Engineer: The target is the SAM domain of human StAR-related lipid transfer protein 13: QQEIEAKEACDWLRAAGFPQYAQLYEDSQFPINIVAVKNDHDFLEKDLVEPLCRRLNTLNKCASMKLD

The starting antibody Fv is: VH: QITLKESGPTLVKPTQTLTLTCTVSGFSLTDYEVNWIRQPPGKALEWLGVIGKYGFATYNAAFMSRLTITKDNSKNQVVLTMNNMDPVDTATYYCARALGDGNKGTAAYWGQGTLVTVSS VL: DIQMTQSPSSLSASVGDRVTITCKASQDISDKLAWYQQKPGKAPKLLIYDASSRHTGVPDRFSGSGYGTDFTFTISSLQPEDIATYFCQQYKKTPPTFGQGTKLEIK

A model of the two together, with the target as the first chain:
């Protein structure tokens, strides 16, 4: 279920040090520009950036389905 | 002329939330990153975080549980919010523009700073 | 976090002297090292970035060098207006971190 996937992504974001993106999702501010997010986080280690972008992509997909 | 100016309360009680506003001129927030940096009296500078050109922030892990940085490009404002203030958070708070283009975390142009005292 | 250790913590020198301050990073930061000047009651001022590049308007007497973990800041001929605290900053990894500073006084 997309609600479960969104909750799991938001839980990961809070635990990993990115609670602001979980909050943006809950505030209906998705979809978001993942390329822009990656650009603004360019000095984060690759091991953090890749998992972050995956969760944001999940939330973008979940937000698109809610508009239906 | 590039300027940054911090504004907000100078006295905060423990547990309260601090909100500081950095007002900028002479450059666009869509072109340059803005850092928040603080200096406790007589101590080293501490980097708090940066907000990027696209509006996404990176935080110092030591503060991220209670720190939020946002901006409004049309108002030329960057806002720092820090929850649950404690006397150890007493410091001069600065906003500073980075050099740009891959030099995040540098502080090329600084505001004058504002001293925030956390005391009952 | 990357720790930045400066030497010396304070320094007294005469006008015209060559002044050298060192900064050591706890791990490799390549050339991502800046030097700042801070006068009492004032905001810091960026002098050097990328270890050796002078920021706009910074006099030629200020210079920096180094790569990796060991960095040096030099004032070739000390002037009276150079009384300040000087500190380094790494910006290779989050969080950017600062040295504790070197307080420079005139004899």
């Amino acid at each position: 279920q997309q609600e479960i996937e969104a909750k799991e992504a938001c839980d990961w974001l809070r635990a990993a040090g990115f609670p602001q993106y979980a909050q943006l999702y809950e505030d209906s501010q998705f979809p978001i520009n993942i390329v822009a997010v990656k650009n603004d986080h360019d000095f984060l280690e690759k091991d953090l950036v890749e998992p972050l972008c995956r969760r944001l992509n999940t939330l973008n997909k979940c937000a698109s389905m809610k508009l239906d | 002329q590039i300027t940054l100016k911090e504004s907000g309360p100078t006295l905060v009680k423990p547990t309260q939330t601090l909100t500081l506003t950095c007002t900028v001129s002479g450059f666009s927030l869509t072109d340059y990153e803005v850092n928040w940096i603080r200096q406790p009296p007589g101590k080293a500078l501490e980097w708090l975080g940066v907000i990027g050109k696209y509006g996404f922030a990176t935080y110092n892990a030591a503060f991220m549980s209670r720190l939020t940085i946002t901006k409004d490009n049309s108002k030329n404002q960057v806002v720092l919010t820090m929850n649950n203030m404690d006397p150890v958070d007493t410091a001069t708070y600065y906003c500073a523009r980075a050099l740009g283009d891959g030099n995040k975390g540098t502080a090329a142009y600084w505001g004058q700073g504002t001293l925030v005292t956390v005391s009952s | 976090d990357i720790q930045m250790t400066q030497s010396p913590s304070s320094l007294s020198a005469s006008v015209g002297d060559r002044v050298t301050i060192t900064c050591k990073a706890s791990q490799d930061i390549s050339d991502k090292l800046a030097w700042y000047q801070q006068k009492p009651g004032k905001a810091p001022k960026l002098l050097i970035y990328d270890a050796s590049s002078r920021h706009t308007g910074v006099p030629d007497r200020f210079s920096g060098s180094g790569y990796g973990t060991d960095f040096t800041f030099t004032i070739s001929s000390l002037q009276p207006e150079d009384i300040a605290t000087y500190f380094c900053q790494q910006y290779k990894k989050t969080p950017p971190t600062f040295g504790q500073g070197t307080k420079l006084e005139i004899k």

Analyst: All structures and binding changes here are computed predictions, and none is confirmed by measurement.

Engineer: Numbering each chain sequentially, the first design has heavy-chain Y to E at position 54 and F to Y at position 56. Y54 rests against target A36, N39 and D40, and F56 against target Y21, I32, A36, V37 and D40. Can I order it without worrying about losing binding?

Analyst: No, predicted binding drops sharply, so the start remains the baseline. Both backbones still hydrogen-bond to target D40, but the N39 and I32 contacts go. Replacing a ring with a negative charge beside D40 is a plausible cause, though this design cannot separate the edits.

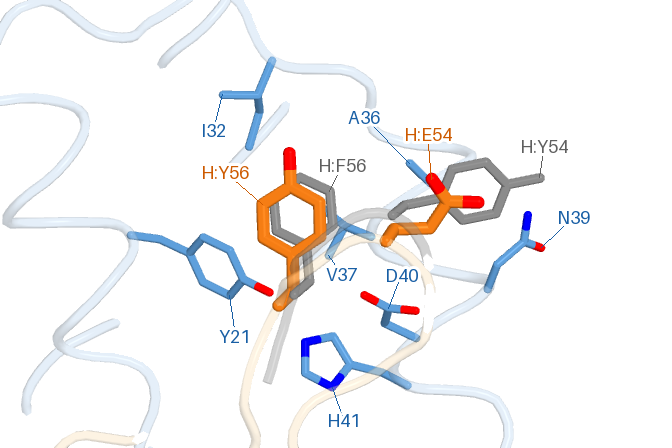
Heavy-chain Y to E at position 54 and F to Y at position 56 near target A36 and D40, with old side chains gray, new ones orange and target residues blue. The close-ups each come from a single predicted structure, whose polar contacts are dashed; the text goes by what most predictions agree on, which may be fewer bonds.

Engineer: Take heavy-chain E to Y at position 33 and G to L at position 105, where neither old residue has a steady target contact. Does binding go down?

Analyst: No, it is predicted to go up, and this becomes the baseline. Y33 hydrogen-bonds to the backbone of target N39 and lies against D40 and F43. L105 also meets F43, and heavy-chain T58 now reaches target L44. The pair probably helps by burying F43 and removing an acid near an acidic patch.

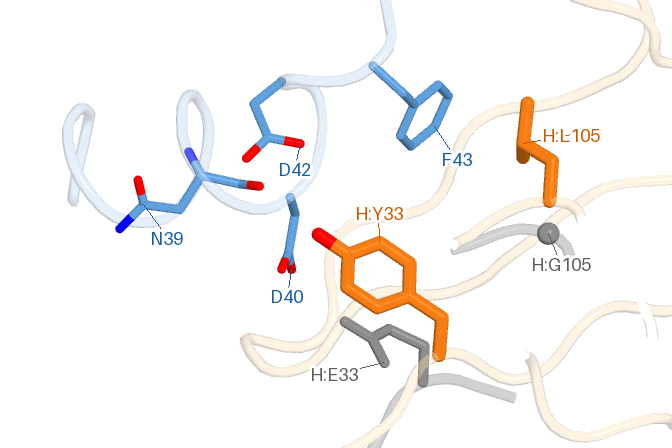
Heavy-chain E to Y at position 33 and G to L at position 105, with target N39, D40 and F43.

Engineer: What do heavy-chain F to Y at position 56 and A to T at position 57 do to affinity? F56 covers the patch around target V37, and the A57 backbone hydrogen-bonds to target Q20.

Analyst: They leave predicted affinity about level, and the baseline stays. T57 adds a hydrogen bond to Q20, but Y56 lacks the target I32 contact and heavy-chain T58 loses target L44. These changes may cancel out.

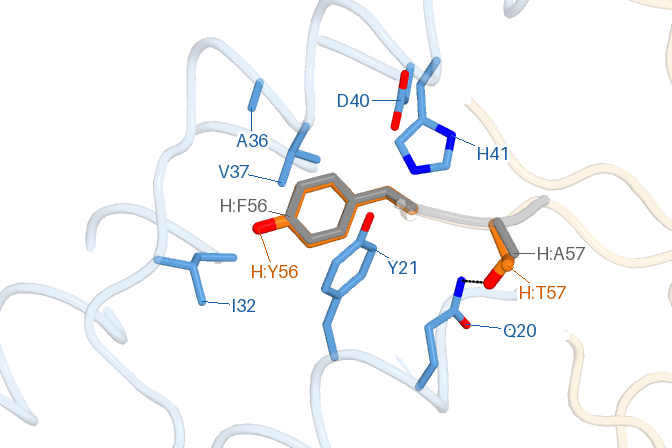
Heavy-chain F to Y at position 56 and A to T at position 57, with target Q20, Y21 and I32.

Engineer: Now pair heavy-chain F to Y at position 56 with T to F at position 58. F56 sits on that same patch, while T58 hydrogen-bonds to target H41 and touches F43 and L44. Is this a stronger or weaker binder than the baseline?

Analyst: Neither; it is predicted to bind equivalently and is not kept. F58 contacts target F18, F43 and L44, perhaps offsetting the loss of the H41 bond and of position 56's contact with target I32.

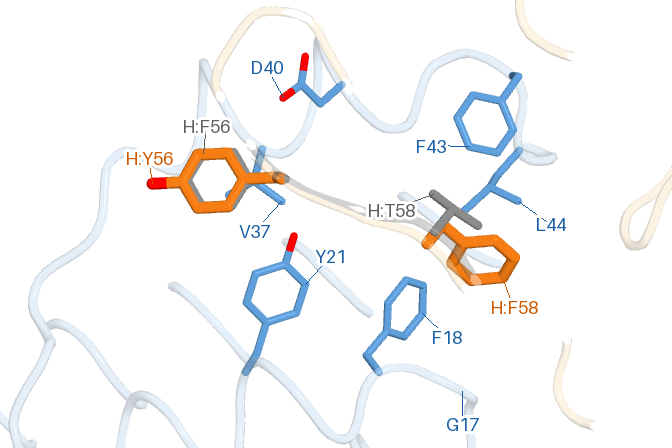
Heavy-chain F to Y at position 56 and T to F at position 58, with target F18, Y21 and F43.

Engineer: True or false: heavy-chain T to S at position 58 with N to S at position 103 strengthens binding. T58 meets target H41, F43 and L44, while N103 has no stable contact.

Analyst: False; predicted binding gets weaker, so both edits are dropped. S58 keeps H41 and F43 but misses L44, and S103 still has no lasting partner. Losing threonine's methyl group may cost packing, though an indirect effect from position 103 is possible.

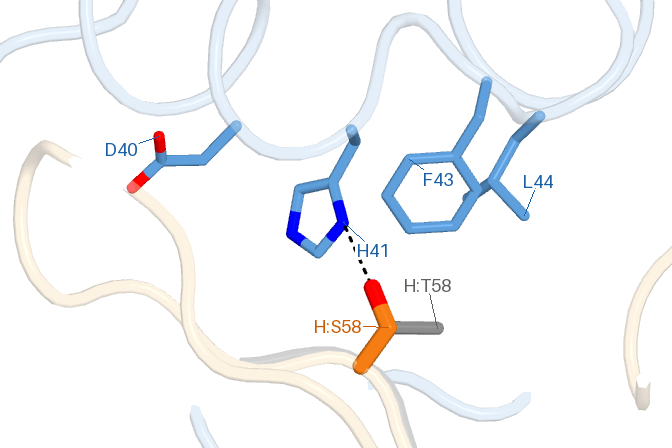
Heavy-chain T to S at position 58, with target H41, F43 and L44.

Engineer: Does heavy-chain A to T at position 57 alone disrupt association? The alanine holds target Q20 through its backbone.

Analyst: No, modelled association is essentially unaffected, and the baseline stands. T57 gains a side-chain bond to Q20, while heavy-chain F56 and T58 lose target I32 and L44, respectively. A new hydrogen bond may gain little when it replaces bonds to water.

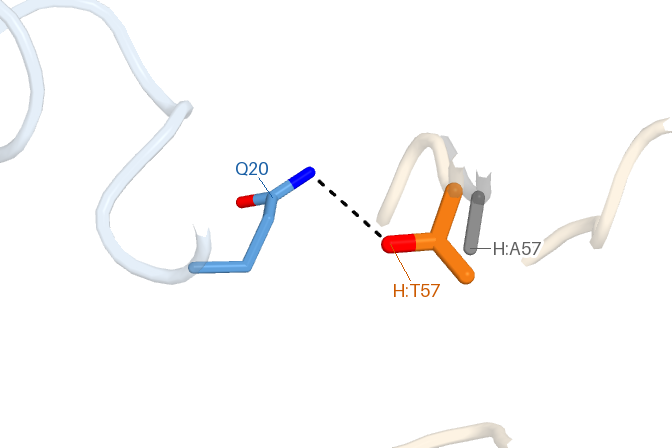
Heavy-chain A to T at position 57, with target Q20.

Engineer: Can I order heavy-chain T to F at position 58 alone without losing binding? It replaces the threonine that bonds to target H41 and touches F43 and L44.

Analyst: Yes, binding is expected to improve slightly, making this the baseline. F58 gives up the H41 bond but reaches target F18 as well as F43 and L44. An aromatic ring seems to suit that hydrophobic cluster.

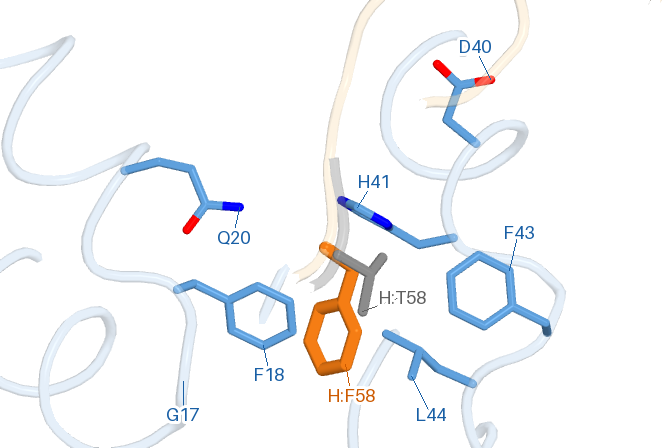
Heavy-chain T to F at position 58, with target F18, H41, F43 and L44.

Engineer: Next come heavy-chain K to E at position 53 and F to Y at position 56. Both old backbones bond to target D40, and F56 lies against target Y21, A36, V37 and D40. Does binding fall?

Analyst: No, it stays level in the prediction, and neither edit is adopted. E53 and Y56 keep the same contacts. Position 53 probably tolerates the charge reversal because it binds through its backbone.

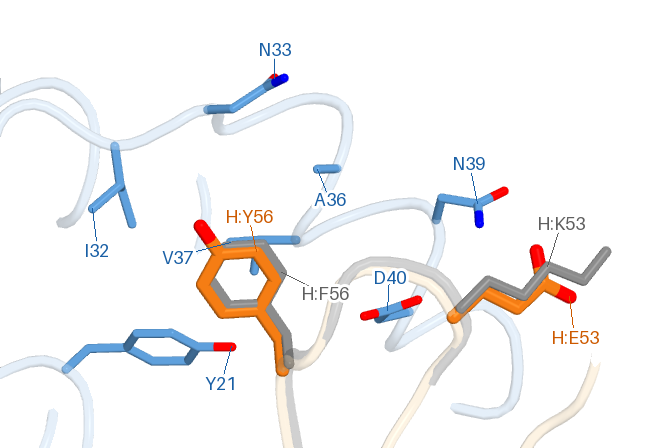
Heavy-chain K to E at position 53 and F to Y at position 56, with target Y21, V37 and D40.

Engineer: On this baseline, what do heavy-chain F to Y at position 56 and A to T at position 57 do to affinity? F56 still covers the target V37 patch, and A57 bonds to target Q20.

Analyst: They raise predicted affinity slightly, and both join the baseline. Y56 keeps the patch, T57 adds a side-chain bond to Q20 and a backbone bond to target H41, and heavy-chain Y33 gains a bond to target D42. The same pair is neutral alongside heavy-chain T58, so F58 may seat the loop more suitably for it.

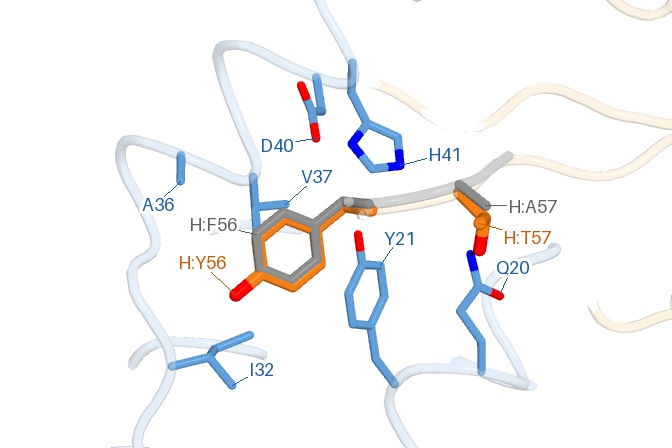
Heavy-chain F to Y at position 56 and A to T at position 57, with target Q20, V37 and H41.

Engineer: Consider heavy-chain F to V at position 58 and K to R at position 104. F58 touches target F18, F43 and L44, and K104 forms a salt bridge with target D42. Stronger or weaker than the baseline?

Analyst: Slightly weaker, by prediction, so it is set aside. R104 keeps the bridge and touches F43. V58 trades F18 for target H41, and heavy-chain Y33 loses its D42 bond. Valine may be too short to span the cluster, though either edit could contribute.

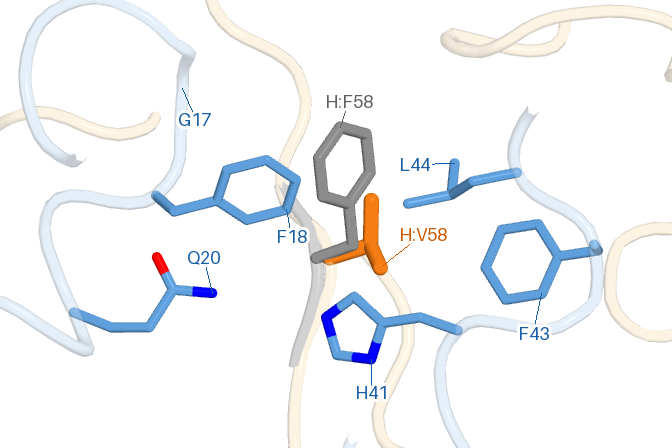
Heavy-chain F to V at position 58, with target F18, H41 and L44.

Engineer: True or false: heavy-chain F to H at position 58, changing the ring against target F18, F43 and L44, strengthens binding.

Analyst: False; computed binding gets weaker, and F58 stays. H58 touches the same residues, while heavy-chain T57 loses its side-chain bond to target Q20. A smaller, more polar ring probably matches these hydrophobic neighbours less well.

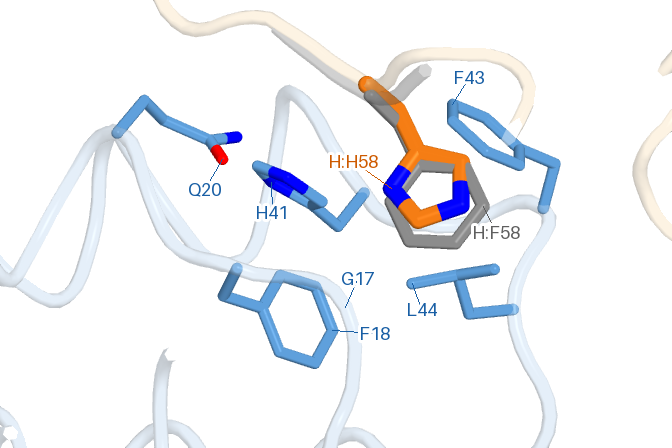
Heavy-chain F to H at position 58, with target F18, F43 and L44.

Engineer: Do heavy-chain Y to T at position 54 and F to D at position 58 disrupt association? Y54 lies on target A36, N39 and D40, and F58 in the hydrophobic cluster.

Analyst: Yes, predicted association is severely disrupted, and the baseline is unchanged. No reliable binding arrangement emerges, so the new contacts are unknown. Removing both rings and bringing a charge to the cluster could explain it, but that is inference from chemistry alone.

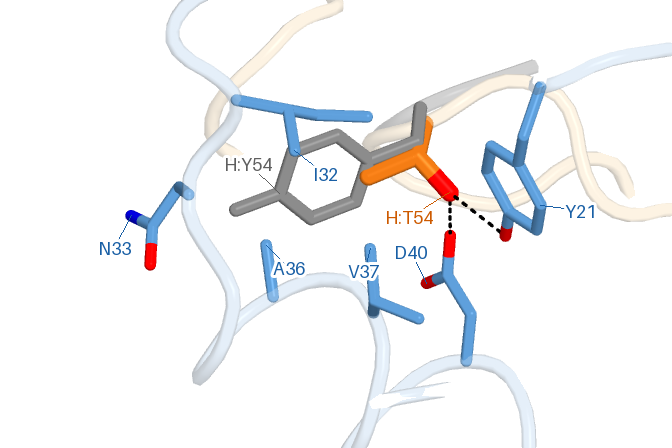
Heavy-chain Y to T at position 54, with the old binder overlaid on the new pose near target A36, V37 and D40.

Engineer: Can I order heavy-chain G to N at position 55 with F to V at position 58 and expect to keep binding? The G55 backbone bonds to target D40, and F58 meets target F18, F43 and L44.

Analyst: No, predicted binding falls steeply, so the baseline holds. N55 keeps the backbone bond, but V58 again exchanges F18 for target H41, and heavy-chain Y33 and V50 come away from F43. The other V58 design loses only a little, which casts suspicion on N55 without isolating it. The loop may need a shape that glycine adopts more easily.

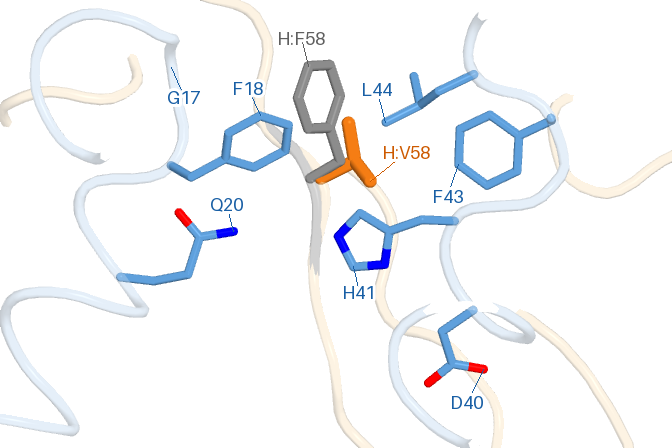
Heavy-chain F to V at position 58, with target F18, D40 and F43.

Engineer: Does binding go down with heavy-chain K to E at position 53 and F to Y at position 58? K53 bonds to target D40 through its backbone, and F58 occupies the cluster.

Analyst: No, it is predicted to stay level, and the baseline is retained. E53 keeps the bond, and Y58 contacts target F18, F43 and L44. Tyrosine's six-membered ring apparently serves as well as phenylalanine's.

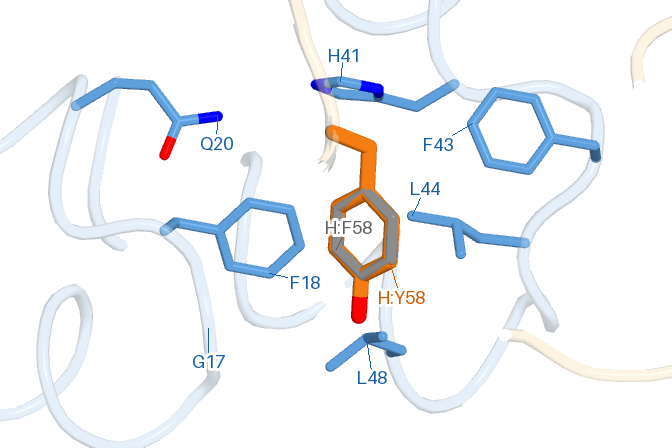
Heavy-chain F to Y at position 58, with target F18, F43 and L44.

Engineer: Which design is best overall?

Analyst: The one carrying heavy-chain Y33, Y56, T57, F58 and L105. Its interface is confidently modelled, and it is predicted to bind far better than the start: VH: QITLKESGPTLVKPTQTLTLTCTVSGFSLTDYYVNWIRQPPGKALEWLGVIGKYGYTFYNAAFMSRLTITKDNSKNQVVLTMNNMDPVDTATYYCARALGDGNKLTAAYWGQGTLVTVSS VL: DIQMTQSPSSLSASVGDRVTITCKASQDISDKLAWYQQKPGKAPKLLIYDASSRHTGVPDRFSGSGYGTDFTFTISSLQPEDIATYFCQQYKKTPPTFGQGTKLEIK

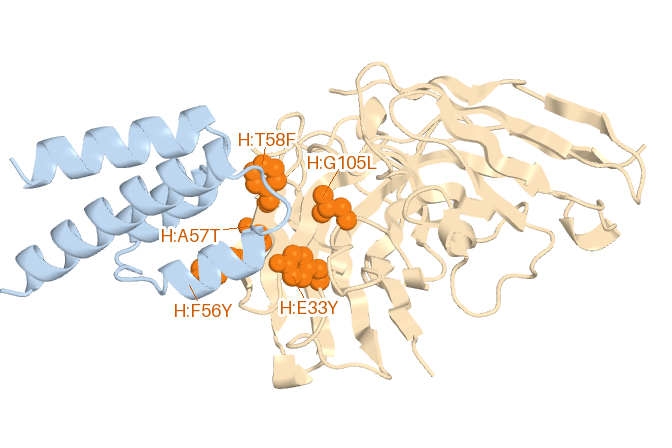
The whole final complex, with the target pale blue, the binder pale orange and side chains that differ from the start as orange spheres.

Engineer: What does this target want from a binder?

Analyst: The predictions favor backbone hydrogen bonds from heavy-chain positions 53 to 56 to target D40, plus hydrophobic cover for target F43. That cover includes heavy-chain Y33 and L105, favored as a pair, and F or Y at heavy-chain position 58, which also reaches target F18 and L44. Heavy-chain K104 and light-chain K93 form salt bridges with target D42 and E45, respectively.

Within the heavy-chain loop, they favor keeping aromatic Y54 and flexible G55, although that evidence comes from paired edits. Position 53 accepts either charge, and Y56 with T57 helps slightly once F58 is present. They disfavor histidine at position 58 and, less certainly, small or acidic side chains at positions 54 and 58.